# Mutations in a minibinder designed against a NUDIX hydrolase

The target was a NUDIX hydrolase from the Terrabacteria group.

Target sequence: MPPAIGPRLSSRALLFDADGRLVLIRRRRPGSPSYLTTPGGGQEAGETPQQAVARECAEELGASITVGEVVYVSYTAGDHPSVQRFYLARLDSIDPTTRTGHEFSEPWRGSYETVRVDSDDAEALATLRPSELVTVLTGYGPYLAEQAASLT

Starting binder: RISLKDFRVTFGDDEVDIEVTANGEDVDEVEVELSPSNRRLKIIIKTDDNEVLIIRFNFDGDDDVEVEVEVEVDDDDDLVIVFVRIRRR

This is the structural model for those sequences.
């Protein structure tokens, strides 16, 4: 059954910790340069975007978060259009021992490391994917961090 | 405070219409930016208290285009509507 009904959807977090730093995932694979991603992923059937973001943060980081409004949207046209929604979020707690998703610690598959970066530090963000987020963060990161701290 | 209500992208034969609707109290600035290659459109909506909503649309194609922008800010209903038409010349 082809899902050619609408765009592919993903929901991701611009997740800020209590110090105003952006919480990201560094993906490192043997033989390849590492890169940074935001926590998140595909939206499952029956999920709201907010539920998807919260679930992915729990799975990928072991994090409990407060999800705010969407602050950045990326729409890509084409035969299989896609929409990525980036929700402002605040980190409430984190325990990496509760992560799921990758049960196997196999060196050849690489690693997934939680990192914290200043949201306006372009050099620290240089490998972030998608790369267009870097200008969003260097331009608006401090405002987004302050807004995240105010989430209720 | 700003929150996205909806956006729509409609493709015609020679044009793409984009409509963004948001709730926005005290909207200070609406910026619409088309990249030099005409493949990326960015809409930025900001409030007086520095809340921001940014929407980026990525398209195929390198065509020579004209861009029309209409912005409606309705303070009574806390509503912002941004309409953009990208048309092949």
């Amino acid at each position: 059954m082809p899902p050619a009904i609408g765009p592919r959807l993903s929901s991701r977090a611009l997740l800020f910790d209590a110090d105003g730093r952006l919480v990201l995932i560094r993906r490192r694979r043997p033989g390849s340069p590492s890169y940074l991603t935001t926590p998140g992923g595909g939206q499952e059937a029956g999920e709201t975007p907010q539920q998807a973001v919260a679930r992915e943060c729990a799975e990928e980081l072991g994090a409990s978060i407060t999800v705010g409004e969407v602050v950045y949207v990326s729409y890509t046209a084409g035969d299989h259009p896609s929409v990525q929604r980036f929700y402002l979020a605040r980190l409430d707690s984190i325990d990496p021992t509760t992560r799921t998703g990758h049960e196997f610690s196999e060196p050849w598959r690489g690693s997934y490391e939680t990192v914290r970066v200043d949201s306006d530090d372009a050099e620290a963000l240089a490998t972030l994917r998608p790369s267009e987020l870097v200008t969003v963060l260097t331009g608006y990161g401090p405002y987004l961090a302050e807004q995240a701290a105010s989430l209720t | 405070r700003i929150s996205l209500k909806d956006f729509r992208v409609t493709f015609g034969d020679d044009e793409v219409d984009i409509e963004v609707t948001a709730n926005g109290e005290d909207v200070d600035e609406v910026e619409v930016e088309l990249s030099p290659s005409n493949r990326r459109l960015k809409i930025i909506i900001k409030t007086d208290d520095n809340e921001v909503l940014i929407i980026r649309f990525n398209f195929d194609g390198d065509d020579d285009v004209e861009v029309e922008v209409e912005v409606e800010v309705d303070d009574d209903d806390d509503l912002v509507i941004v309409f953009v038409r990208i048309r092949r010349r």

Binding was never measured, and all structures and outcomes below are computational predictions.

## 1. V9->P and F11->Y

In the binder's first strand, V9 lay against target Y75 and F11 against target A77. Relative to the starting binder, V9->P with F11->Y raised the predicted affinity, and this mutant became the working design.

P9 met target P7, while Y11 contacted target P2, P3 and P81, plausibly because aromatic rings stack well against prolines. Binder I18 now reached Y75, D13 paired with the backbone of target M1, and N50 made a backbone hydrogen bond to target Q147. Binder N58 lost its hydrogen bond to target T76. Neither mutation could be credited alone.

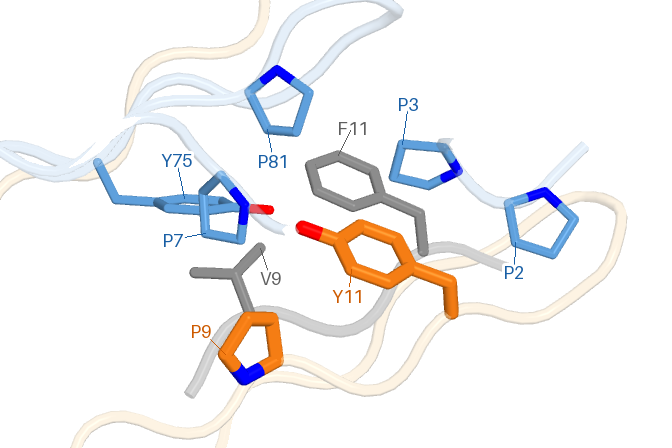
V9->P and F11->Y near target P2, P3, P7, Y75 and P81, with the old binder overlaid on the new pose (old side chains gray, new ones orange, target residues blue). These views use one predicted model apiece and draw its polar contacts as dashes; the text counts only contacts that most of the models share.

## 2. S3->K, V52->A and F57->Y

Binder S3, in the first strand, touched target E69, while V52 and F57, in the fifth, rested on target Y140 and Y75, respectively. The three mutations produced far weaker predicted binding, and the working design was kept.

The binder could not be placed reliably. Alanine may have left a hydrophobic gap beside Y140, or the added hydroxyl at 57 may have fitted poorly.

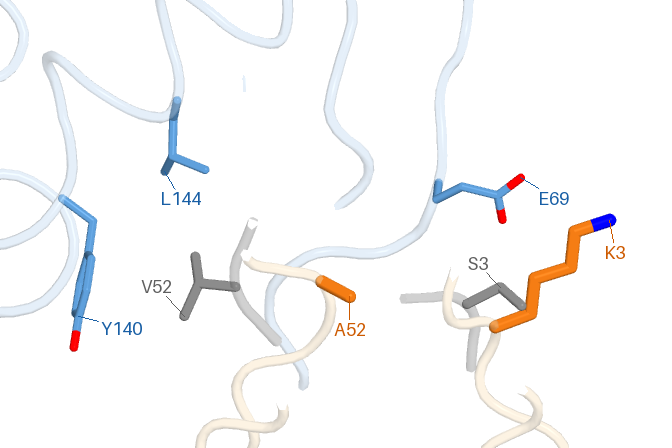
V52->A and S3->K with target E69, Y140 and L144.

## 3. P9->M, N58->L and D60->F

Binder P9 touched target P7, and loop residue D60 touched target T76. N58 paired with the backbone of target Y75 and A77 and hydrogen-bonded to S74. Once all three were replaced, the modelled grip was much looser than that of the working design, which was retained.

No dependable pose emerged. Leucine lacks asparagine's polar group, and phenylalanine added hydrophobic bulk to a loop, but the cause remained uncertain.

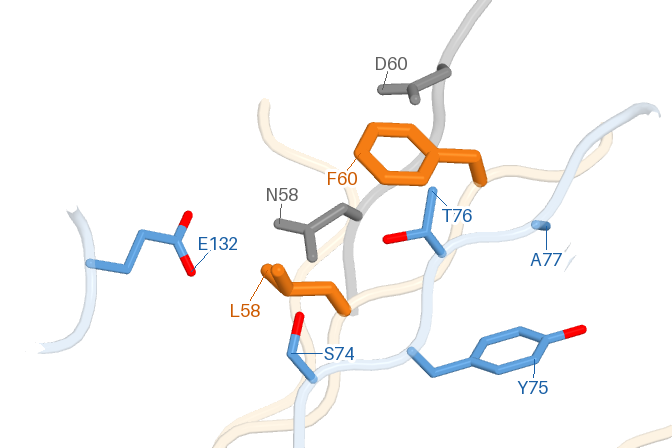
N58->L and D60->F with target S74, Y75, T76 and A77.

## 4. F57->I and R88->N

Binder F57 leaned on target Y75, and R88, in the last strand, formed a salt bridge with target D79. With these mutations, predicted affinity decreased sharply, and neither was kept.

I57 still touched Y75, which P9 also reached, but N88 made no lasting contact. Binder N58 lost hydrogen bonds to target S74 and Y75, and Y11 left target P2. The branched isoleucine may have unsettled its neighbours, although the lost salt bridge could also have contributed.

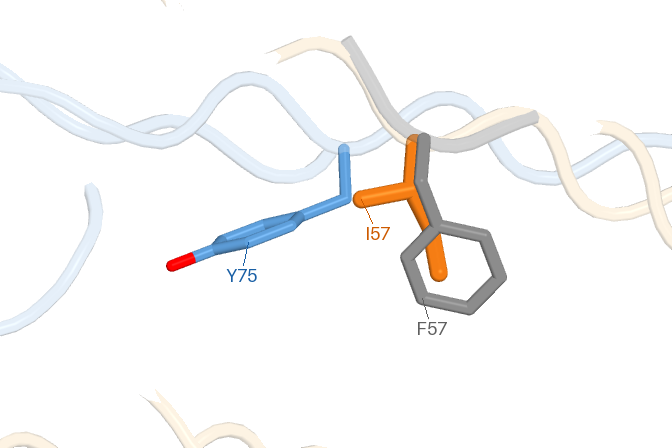
F57->I beside target Y75.

## 5. F7->N, N50->I and R88->H

Binder F7 covered target V73, Y75 and V83, N50 met target Y143 and Q147, and R88 paired with target D79. Computationally, this mutant bound very unfavorably compared with the working design and was discarded.

The binder adopted a different pose, with I50 against Y75 and neither N7 nor H88 steadily engaged. Replacing a ring with a small polar amide probably removed a hydrophobic anchor, though all three sites were disrupted together.

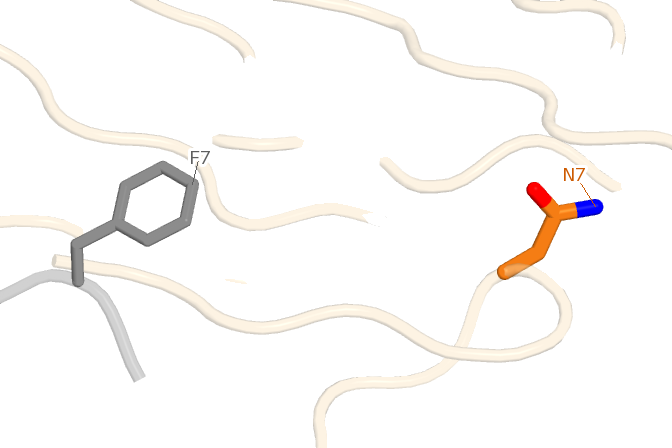
F7->N, with the old binder overlaid on the new pose and no target residue near enough to draw.

## 6. I55->L, R56->H and N58->D

These positions lay in the binder's fifth strand, which paired with a target strand. I55 grazed target V73, R56 contacted Y72 and E132, and N58 hydrogen-bonded to S74 and touched T76. Relative to the working design, predicted affinity was raised, and all three mutations were carried forward.

L55 sat more fully against V73, and H56 kept arginine's partners. D58 gave up the S74 and T76 contacts, but backbone pairing with V73, Y75 and A77 survived. Leucine's better fit was a plausible, unisolated source of the gain. Binder R88 no longer held a steady target contact.

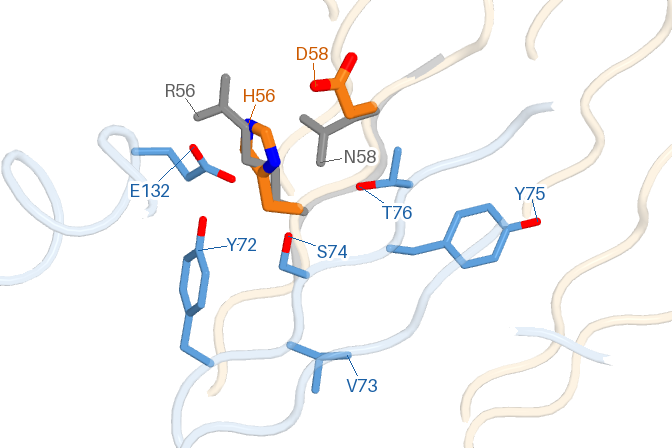
R56->H and N58->D with target Y72, V73, S74, Y75, T76 and E132.

## 7. E51->D, F57->L and R88->K

Binder E51 brushed target Q147, F57 rested on target Y75, and R88 was unengaged. These conservative mutations produced weaker predicted binding and were not adopted.

D51 skimmed target Y143 and Q147, L57 still met Y75, and K88 remained free. The backbone hydrogen bond of binder N50 moved from Q147 to Y143, while P9 reached Y75 and H56 bonded to target Y72. Leucine may have matched Y75 less well than an aromatic ring did.

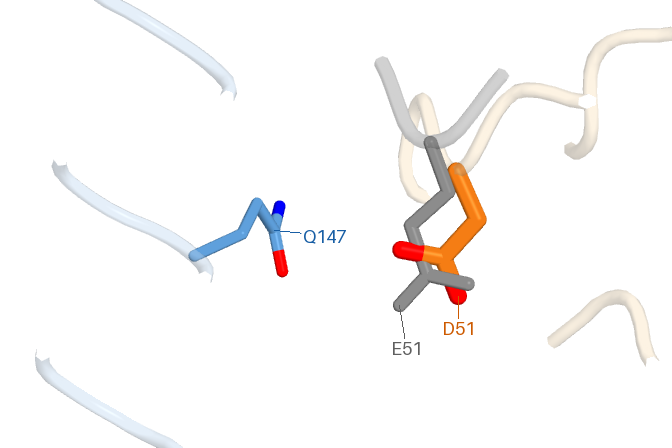
E51->D beside target Q147.

## 8. V27->D and N50->G

Binder V27 sat in a loop without steady target contact, whereas N50 lay against Y143 and bonded to Q147 in a target helix. Once both were mutated, the predicted grip was far looser, so the working design stood.

D27 remained unengaged, and G50 made only a backbone hydrogen bond to Y143. Losing the side chain probably cost packing and added flexibility, though an effect of D27 on the binder's fold could not be excluded.

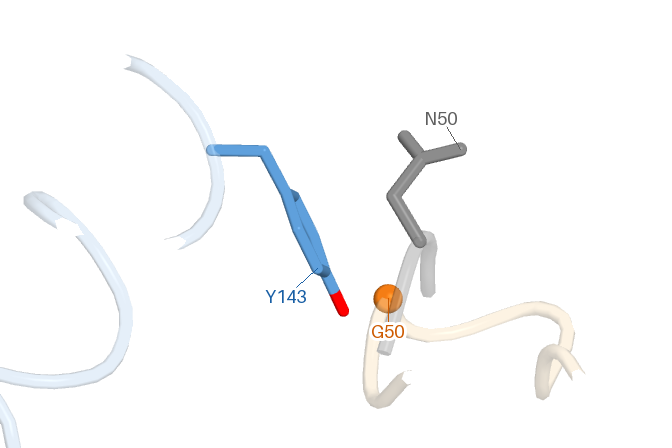
N50->G beside target Y143.

## 9. I18->K and I54->V

Binder I18, in the second strand, touched target Y75. I54 paired with the backbone of target V71 and V73 and nestled among Y72, V136 and Y140. With both mutations, predicted affinity decreased steeply, and the mutant was dropped.

Its placement was uncertain. Lysine brought charge to a hydrophobic contact, and the shorter valine may have underfilled the space between the target's strand and helix.

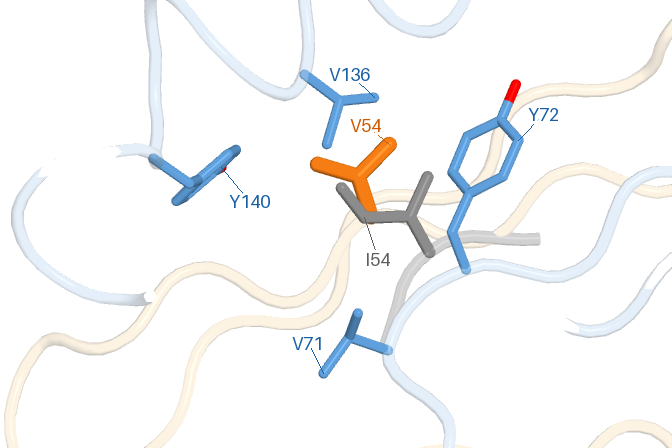
I54->V with target V71, Y72, V136 and Y140, the mutant overlaid on the earlier pose.

## 10. I18->W and N50->H

Binder I18 contacted target Y75, and N50 contacted target Y143 and Q147. Computationally, the mutant bound far less favorably than the working design, which remained in place.

No trustworthy complex was obtained. Both replacements were bulkier and may have crowded their sites, but their effects could not be separated.

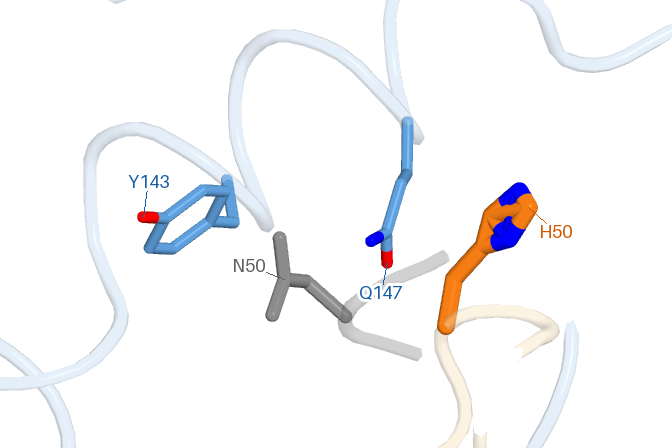
N50->H with target Y143 and Q147, the mutant overlaid on the earlier pose.

## 11. P9->M and D58->W

Binder P9 only grazed target P7, and D58 paired with the backbone of target Y75 and A77. Relative to the working design, predicted affinity was greatly lowered, and both mutations were set aside.

M9 reached target P7, Y75 and V83, W58 kept the pairing and added T76, and binder H56 bonded to target Y72. However, the hydrogen bonds from binder S3 to target E69 and from N50 to Q147 disappeared. The contacts did not readily explain so large a decline.

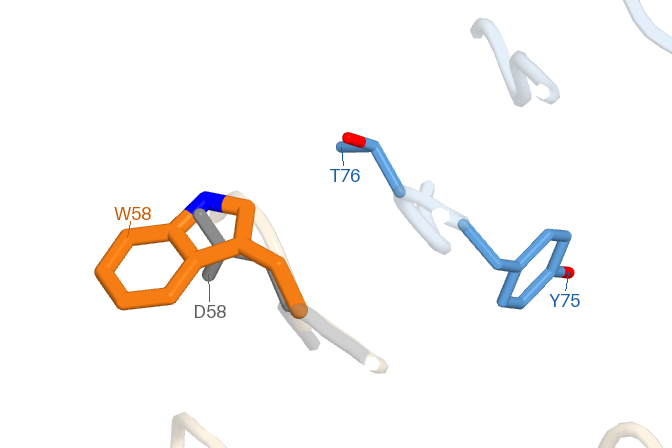
D58->W with target Y75 and T76.

## 12. E51->D and L53->F

Binder E51 lightly touched target Q147, and L53 lay over target V70 and V71. The pair produced weaker predicted binding, leaving the working design unchanged.

D51 still brushed Q147, and F53 extended to target V73. Binder K42 bonded to target T135 and I44 met Y140, but S3 lost its hydrogen bond to E69. The ring may have shifted the fit, or aspartate, a poor strand former present in mutant 7 too, may have been responsible.

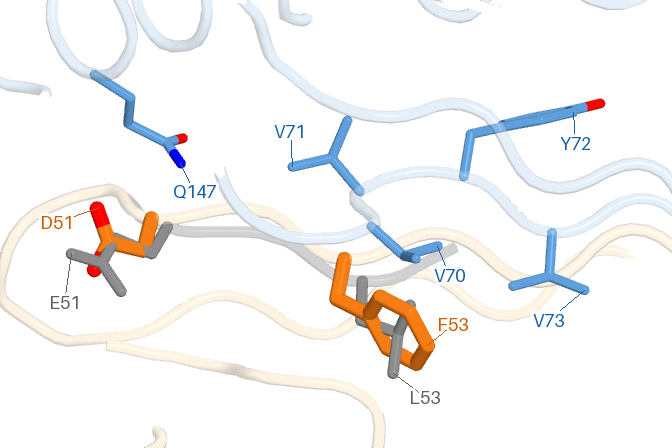
L53->F and E51->D with target V70, V71, V73 and Q147.

## 13. P9->E and L53->I

Binder P9 skimmed target P7, and L53 covered target V70 and V71. Once these mutations were made, the modelled grip loosened markedly, and neither was retained.

E9 scarcely reached target V83, and I53 only grazed the two valines. The binder's hydrogen bonds to target E69 and Q147 were lost. Isoleucine's branching probably suited this surface poorly, and glutamate placed a charge beside a hydrophobic patch.

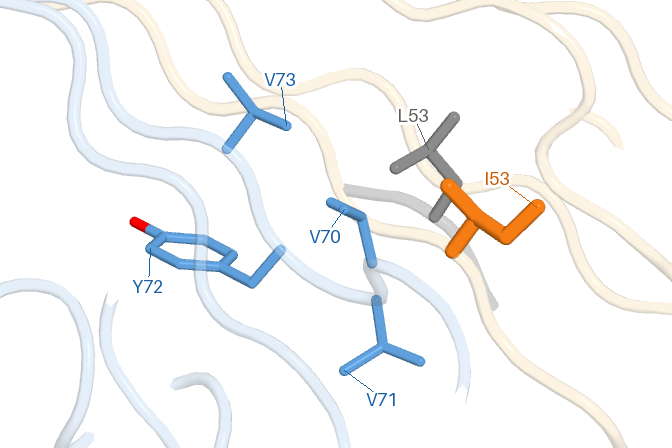
L53->I with target V70, V71, Y72 and V73.

## 14. N50->D, L55->P and D58->S

Along the binder's fifth strand, N50 met target Y143 and Q147, L55 touched V73, and D58 paired with Y75 and A77. With all three mutations, predicted affinity decreased severely, and the working design was kept.

The pose could not be determined with confidence. Proline lacks a backbone NH and distorts strands, making P55 a likely, though unproven, cause.

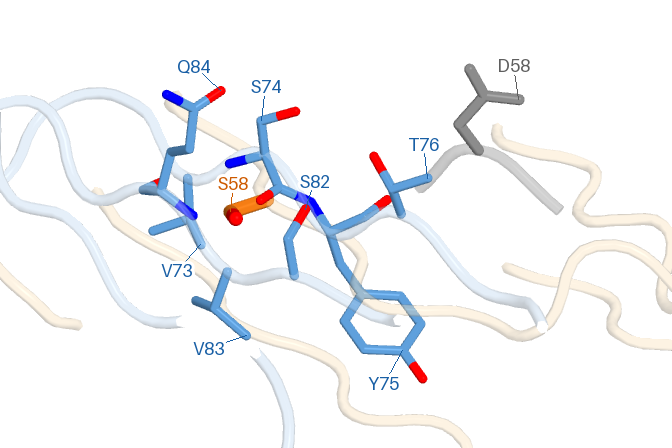
D58->S near target S74, Y75 and T76, the mutant overlaid on the earlier pose.

## 15. F7->M and K42->E

Binder F7 covered target V73, Y75 and V83, and K42, in the fourth strand, brushed target T135. Computationally, the mutant bound unfavorably compared with the working design and was not adopted.

M7 kept the same partners, and E42 grazed target Y72 and V136. Binder I44 reached target Y140, while F59 and D60 engaged A77. Flexible methionine may have covered the patch less effectively than a ring, or E42 may have been repelled by target E132.

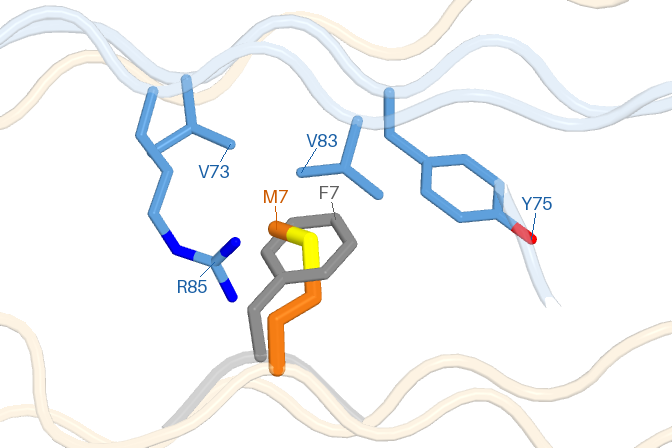
F7->M with target V73, Y75, V83 and R85.

## Final design and target preferences

The best design was mutant 6, carrying V9->P, F11->Y, I55->L, R56->H and N58->D. Its interface was modelled confidently, and it was predicted to bind better than the starting binder.

Final sequence: RISLKDFRPTYGDDEVDIEVTANGEDVDEVEVELSPSNRRLKIIIKTDDNEVLILHFDFDGDDDVEVEVEVEVDDDDDLVIVFVRIRRR

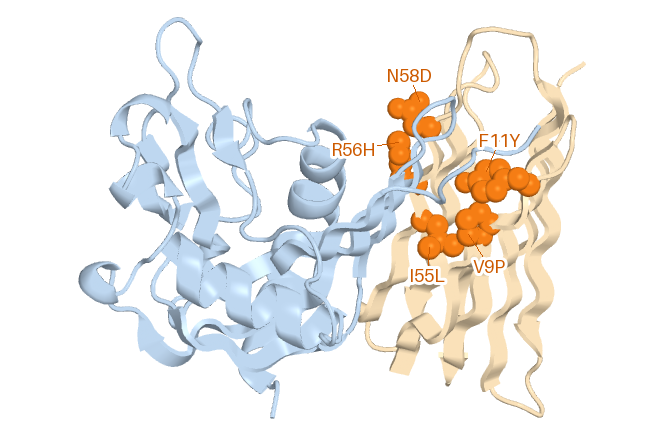
The final complex, with the target pale blue, the binder pale orange and side chains differing from the start as orange spheres.

The predictions favored a binder that extended the target's sheet, pairing the backbone of positions 54, 56 and 58 with target V71, V73, Y75 and A77. Hydrophobic side chains supported this pairing: leucines at 53 and 55 over target V70, V71 and V73, F7, I18 and F57 around Y75, and V52 and I54 against Y140. Around this core, the predictions favored P9 and an aromatic Y11 near the target's prolines, H56 beside Y72 and E132, a small polar residue at 58, and S3 and N50 hydrogen-bonding to E69 and Q147.

Because mutations always came in groups, individual preferences remained inferences. The predictions argued against proline within the pairing strand, shrinking or charging the hydrophobic residues, removing the rings at 7 and 57, placing bulk at 18 or 58, and replacing N50. Additional contacts alone did not ensure tighter predicted binding.